Student: What is the target, and where does the binder sit?

Tutor: It is the chemotaxis protein CheY from Burkholderiaceae. The binder, a nanobody, is modelled against two helices and the strand between them.

Student: Here is the target: MRKKLLLADDDANATAAVAVFFESHNFEVRTATDGITALRWFSTWQPDAAMLDIDMPRANGYEVARHVRRTESLGKRTLLVAITGEMPPHEVAAKCYQAGFDLHVAKPADVKALAEFVIQGITR

And the starting nanobody: EVQLLESGGGEVQPGGSLRLSCAASGFTFSDYIMSWYRQAPGKQREWVSVIGKDGDPSYAESVKGRFTISRDNAKNTLYLQMSSLRAEDTAVYYCARLLDIGGIYRMDSWGQGTLVTVKP

Tutor: Numbering runs sequentially along each chain, not by an antibody scheme. All structures and binding effects here are computed, and would need confirming by experiment.

Student: What is your best estimate: does the binder replacement Met107Val strengthen, weaken or preserve binding?

Tutor: It weakens it, by this estimate. Met107, in the CDR3 loop, lies against target Ala94 and Tyr97. The mutant cannot be placed reliably, perhaps because valine is too short to reach them.

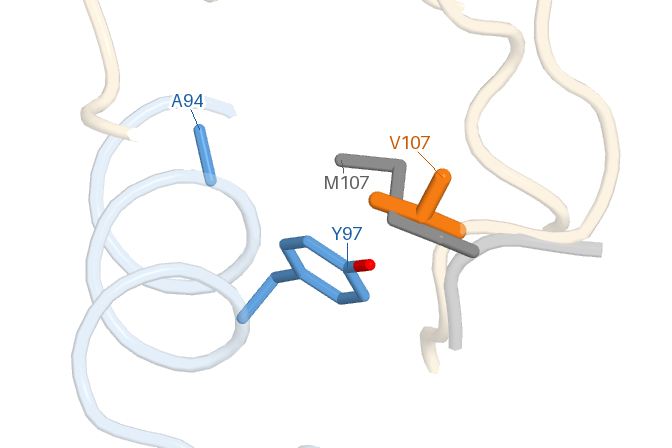
Met107Val, with the old side chain gray, the new one orange, and target Ala94 and Tyr97 blue. Each close-up shows one of several predicted models, with close polar atoms joined by dashes; the text follows the consensus of the predictions, so the two can differ.

Student: Does Ile104Trp enhance affinity over the starting design?

Tutor: No, predicted affinity is greatly diminished. Binder Ile104 nestles among target Val105, Ala113 and Phe117. Tryptophan yields no dependable complex, suggesting that this hydrophobic patch is selective about shape.

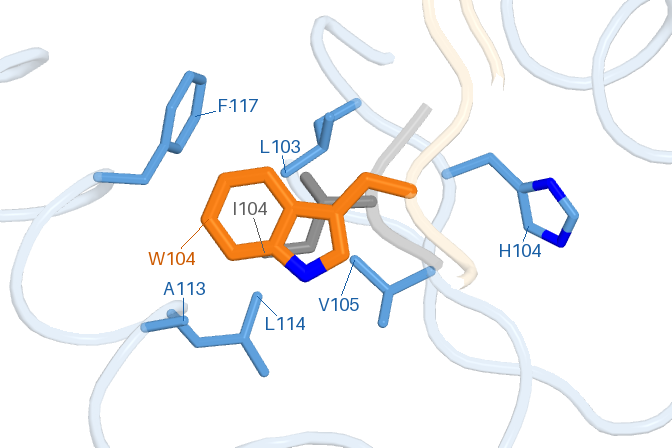
Ile104Trp with target Val105, Ala113, Leu114 and Phe117.

Student: Does Ile101Val with Gly103His weaken the interaction?

Tutor: No, the modelled interaction is essentially unaffected. Valine still meets target Phe117, while histidine keeps the backbone hydrogen bond to target Ala106 and adds packing there. Binder Tyr105 loses target Ala93. Neither replacement is kept.

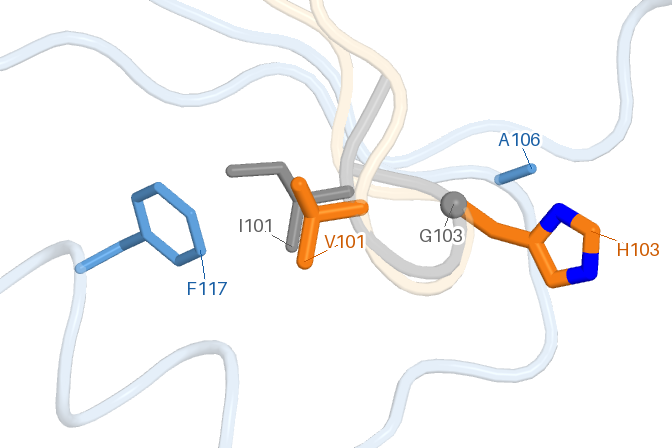
Gly103His and Ile101Val with target Ala106 and Phe117.

Student: I wonder whether Ser58Gln, Ile104Glu and Tyr105Asn together make a weaker binder.

Tutor: Yes, a far weaker one in prediction. Binder Ser58 hydrogen-bonds to target Glu91, and binder Tyr105 rests on target Pro89, Ala93 and His104. The mutant's placement is uncertain. Putting charge in the hydrophobic patch could be costly, but no replacement is isolated.

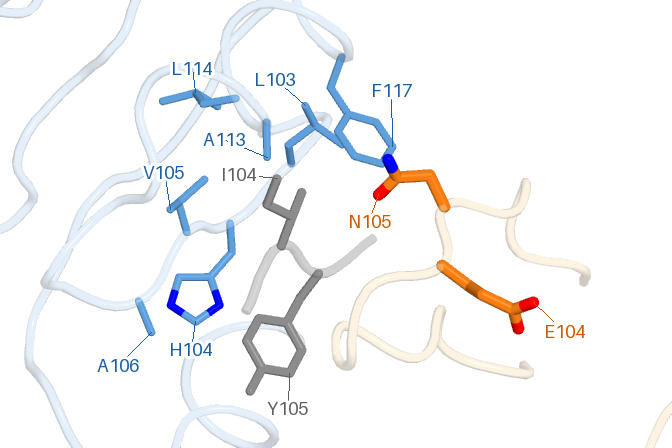
Tyr105Asn and Ile104Glu, laid onto the earlier pose, with target His104, Val105 and Phe117.

Student: Would you estimate that Met107Tyr strengthens, weakens or preserves binding?

Tutor: It strengthens it greatly, by this estimate, giving the best design so far. Tyrosine meets target Ala93 and Tyr97, where methionine meets Ala94 and Tyr97, so pairing aromatic rings may help. Binder Leu99 also gains target Phe117, although binder Leu98 and Tyr105 lose target His90 and Ala93, respectively.

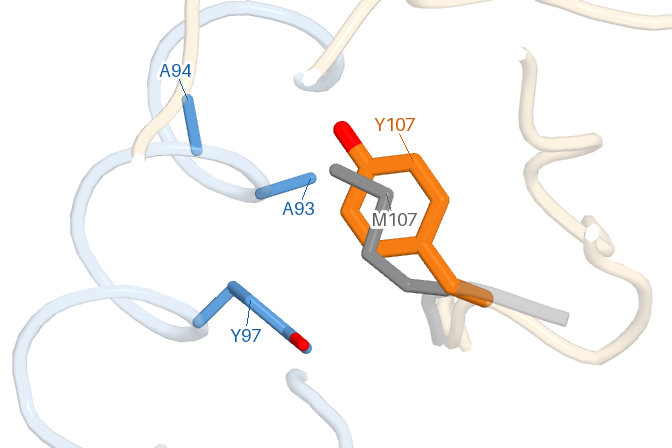
Met107Tyr with target Ala93, Ala94 and Tyr97.

Student: Does adding Val50Thr, Leu98Trp and Leu99Ile enhance affinity?

Tutor: No, computed affinity falls sharply. The original side chains touch target His90, Ala93 and Phe117, respectively. Tryptophan might crowd the helix, but without a trustworthy structure the cause stays open.

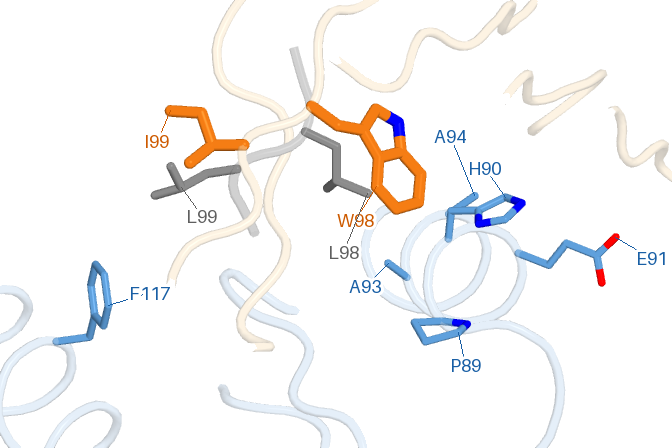
Leu98Trp and Leu99Ile with target His90, Ala93 and Phe117.

Student: Do Ile104Tyr, Tyr105Gln and Arg106Tyr weaken the interaction?

Tutor: Yes, the predicted interaction weakens severely, with no clear binding arrangement. Binder Arg106 contacts target Leu103 and Phe117 but lies near the like-charged target Arg124. Any relief of repulsion seems outweighed, possibly by crowding at binder position 104 or losing the neighbouring ring.

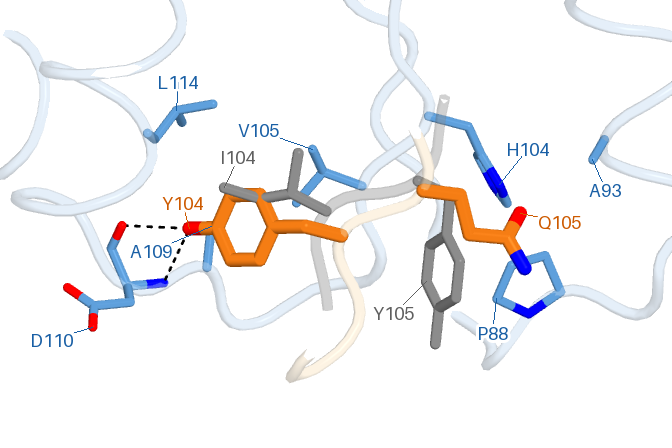
Ile104Tyr and Tyr105Gln with target His104, Val105 and Leu114.

Student: Might Ile101Tyr make this a weaker binder?

Tutor: Not weaker, just equivalent in prediction. Isoleucine only grazes target Phe117 in the best design so far. Tyrosine makes fuller contact without evident benefit, so that design stands.

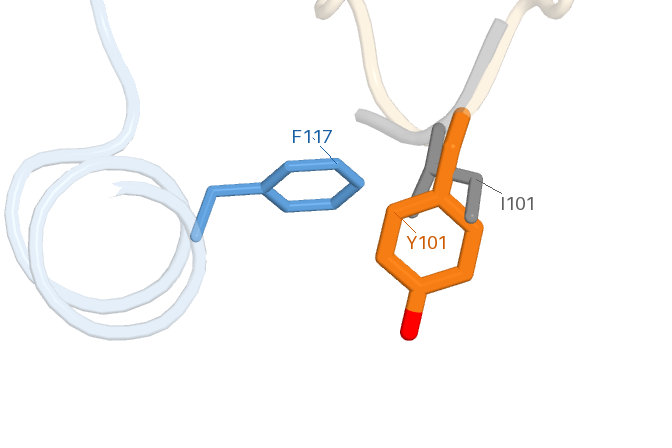
Ile101Tyr with target Phe117.

Student: What is your estimate for Gly52Ser together with Ile101Tyr?

Tutor: Binding strengthens, by this estimate, and both are carried forward. In CDR2, serine brushes target His90 where glycine has no steady contact, and tyrosine lies against target Ala113 and Phe117. Since Ile101Tyr alone is neutral, serine appears to matter, by itself or in combination.

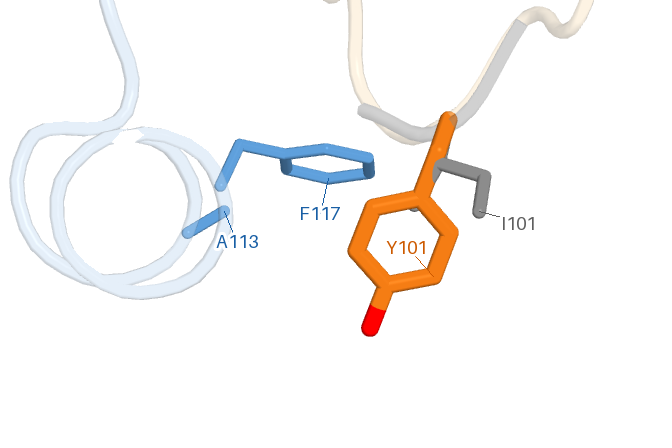
Ile101Tyr with target Ala113 and Phe117.

Student: Does the mutant with Val50Leu, Gly103Tyr and Ile104Pro show enhanced affinity?

Tutor: No, expected affinity is much diminished, and its position is unresolved. Binder Val50 contacts target His90, while binder Gly103 pairs with the backbone of target Ala106. Proline could distort that pairing and sacrifice isoleucine's packing, though the other replacements may contribute.

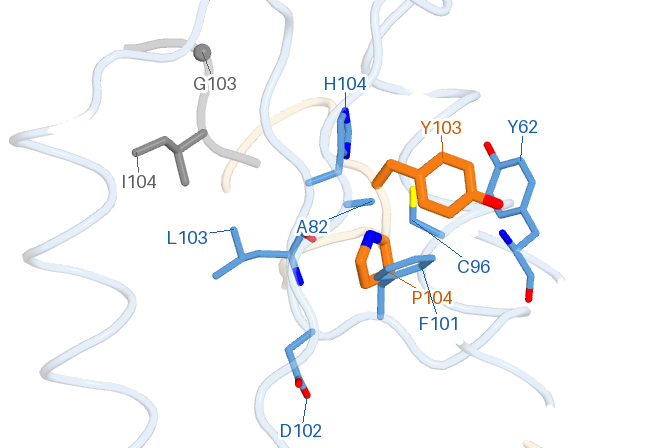
Gly103Tyr and Ile104Pro, laid onto the earlier pose, with target Asp102, Leu103 and His104.

Student: Do Ser52Leu, Ile104Leu and Tyr107Val weaken the interaction?

Tutor: Yes, the modelled interaction weakens greatly. The original residues meet target His90, the Phe117 patch and Tyr97, respectively, and no convincing complex emerges without them. All the newcomers are hydrophobic, so that property alone seems insufficient.

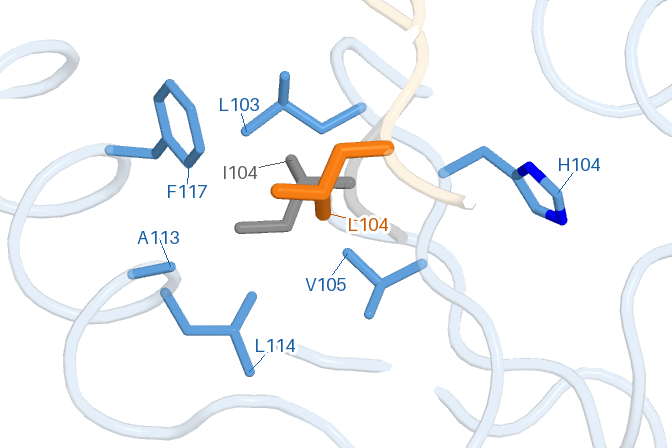
Ile104Leu with target Val105, Ala113, Leu114 and Phe117.

Student: Can you tell me if Gly103Asn makes a weaker binder?

Tutor: Not weaker, just comparable as computed, and it is not kept. Asparagine retains the backbone bond to target Ala106, leans against that residue and hydrogen-bonds to the backbone of target Pro108. Binder Ile104 loses target Val105, however, which may cancel the gain.

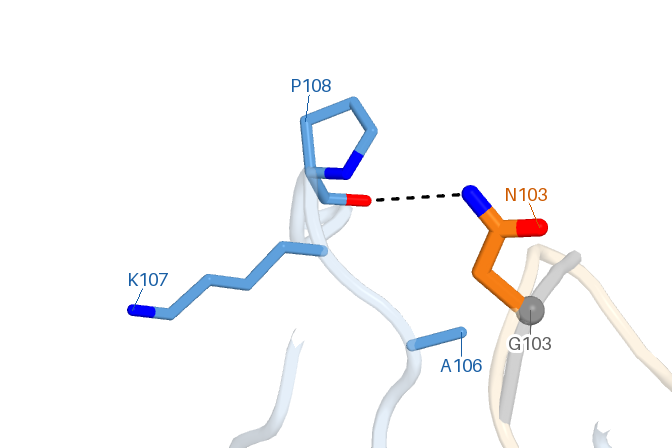
Gly103Asn with target Ala106, Lys107 and Pro108.

Student: Would Leu98Ile, Tyr105Pro and Tyr107Ile strengthen, weaken or preserve binding?

Tutor: They weaken it greatly, by this estimate, leaving the geometry uncertain. Proline lacks the amide hydrogen for strand pairing, which may disrupt binder Tyr105's backbone link to target His104. The other replacements could disturb packing against target Ala93 and Tyr97.

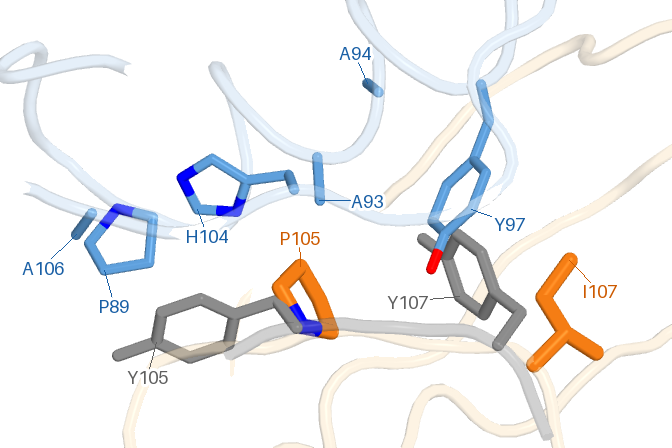
Tyr105Pro and Tyr107Ile with target Pro89, Ala93, Tyr97 and His104.

Student: Do Leu98Ile, Leu99Tyr and Gly102Arg enhance affinity over the best design so far?

Tutor: Yes, predicted affinity is enhanced, and all three are kept. Where glycine hardly reaches target Asp110, arginine forms a salt bridge and also touches target Ala113. Tyrosine maintains contact with target Phe117, while isoleucine gives up target Ala93. Binder Tyr37 gains hydrogen bonds to the backbone of target Ala94 and Gln98. The charge pairing plausibly helps, but its share cannot be separated.

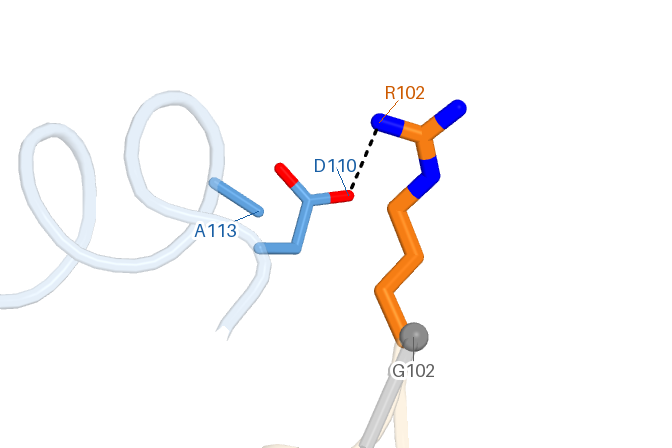
Gly102Arg with target Asp110 and Ala113.

Student: Does Tyr107Phe weaken the interaction?

Tutor: Yes, it weakens the computed interaction. Either ring contacts target Ala94 and Tyr97, so local contacts do not explain the hydroxyl's value. The effect may be indirect: binder Tyr37 loses its bond to target Gln98, although binder Trp47 gains target Glu91.

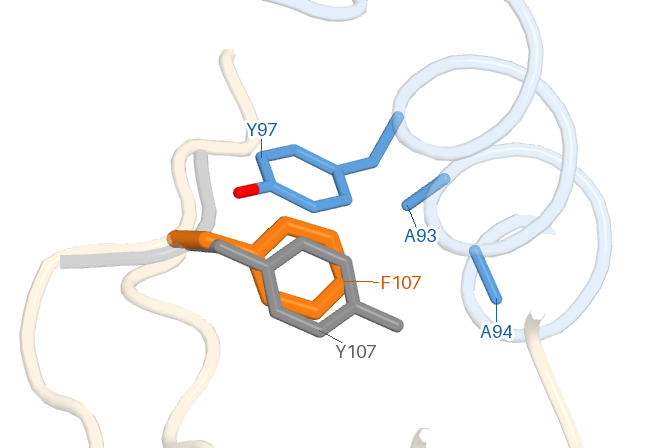
Tyr107Phe with target Ala93, Ala94 and Tyr97.

Student: I wonder whether Ser52Phe makes a weaker binder.

Tutor: Yes, it is predicted to be far weaker. Serine now sits against target His90, whereas phenylalanine only skims it and the nanobody shifts, suggesting too little room. Binder Ile33 loses target His90 and binder Tyr37 loses target Tyr97. New hydrogen bonds, including binder Gln39 to target Gln98, apparently cannot compensate.

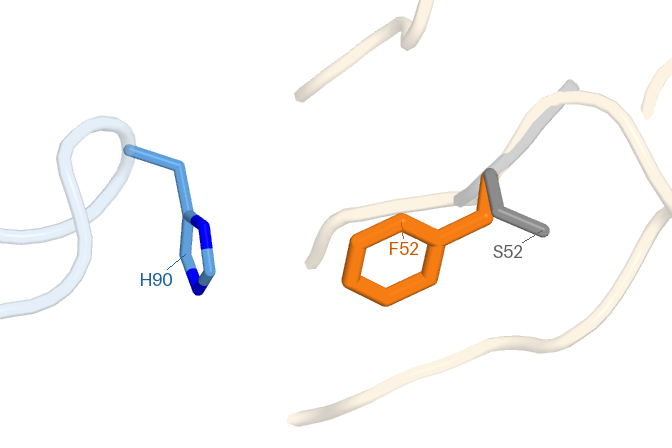
Ser52Phe with target His90, the old binder laid onto the new pose.

Student: Which design is best overall?

Tutor: The one carrying Gly52Ser, Leu98Ile, Leu99Tyr, Ile101Tyr, Gly102Arg and Met107Tyr. It is predicted to bind far better than the start, with a confidently modelled interface.

Its sequence is: EVQLLESGGGEVQPGGSLRLSCAASGFTFSDYIMSWYRQAPGKQREWVSVISKDGDPSYAESVKGRFTISRDNAKNTLYLQMSSLRAEDTAVYYCARIYDYRGIYRYDSWGQGTLVTVKP

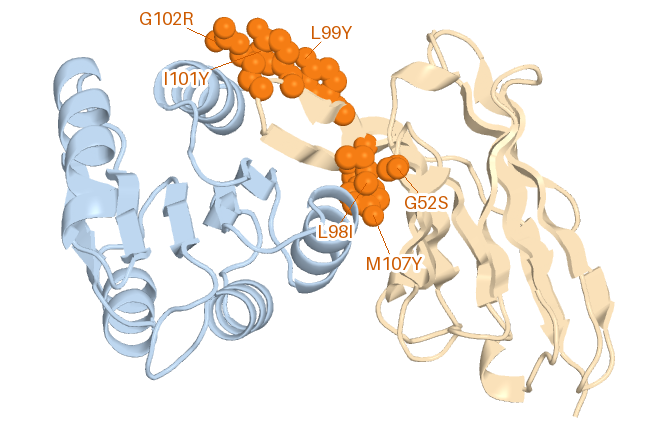
The whole complex, with the target pale blue, the binder pale orange, and side chains differing from the start as orange spheres.

Student: What does this target want from a binder?

Tutor: The predictions favor a CDR3 whose backbone at positions 103 and 105 pairs with target Ala106 and His104. Between them, binder Ile104 fits against target Ala113, Leu114 and Phe117. At binder position 107, beside target Tyr97, tyrosine is preferred to methionine, phenylalanine or valine. Binder framework residues Tyr37, Arg45, Trp47 and Trp110 cover the same helix.

They also favor a small serine at binder position 52, beside target His90, and the combination that brings binder Arg102 to target Asp110. Binder positions 101 and 103 tolerate some variety, though extra contacts there need not improve predicted binding. The predictions argue against bulk at binder position 52, tryptophan at 104 and, on evidence from combined replacements only, other changes to Ile104 or Tyr105.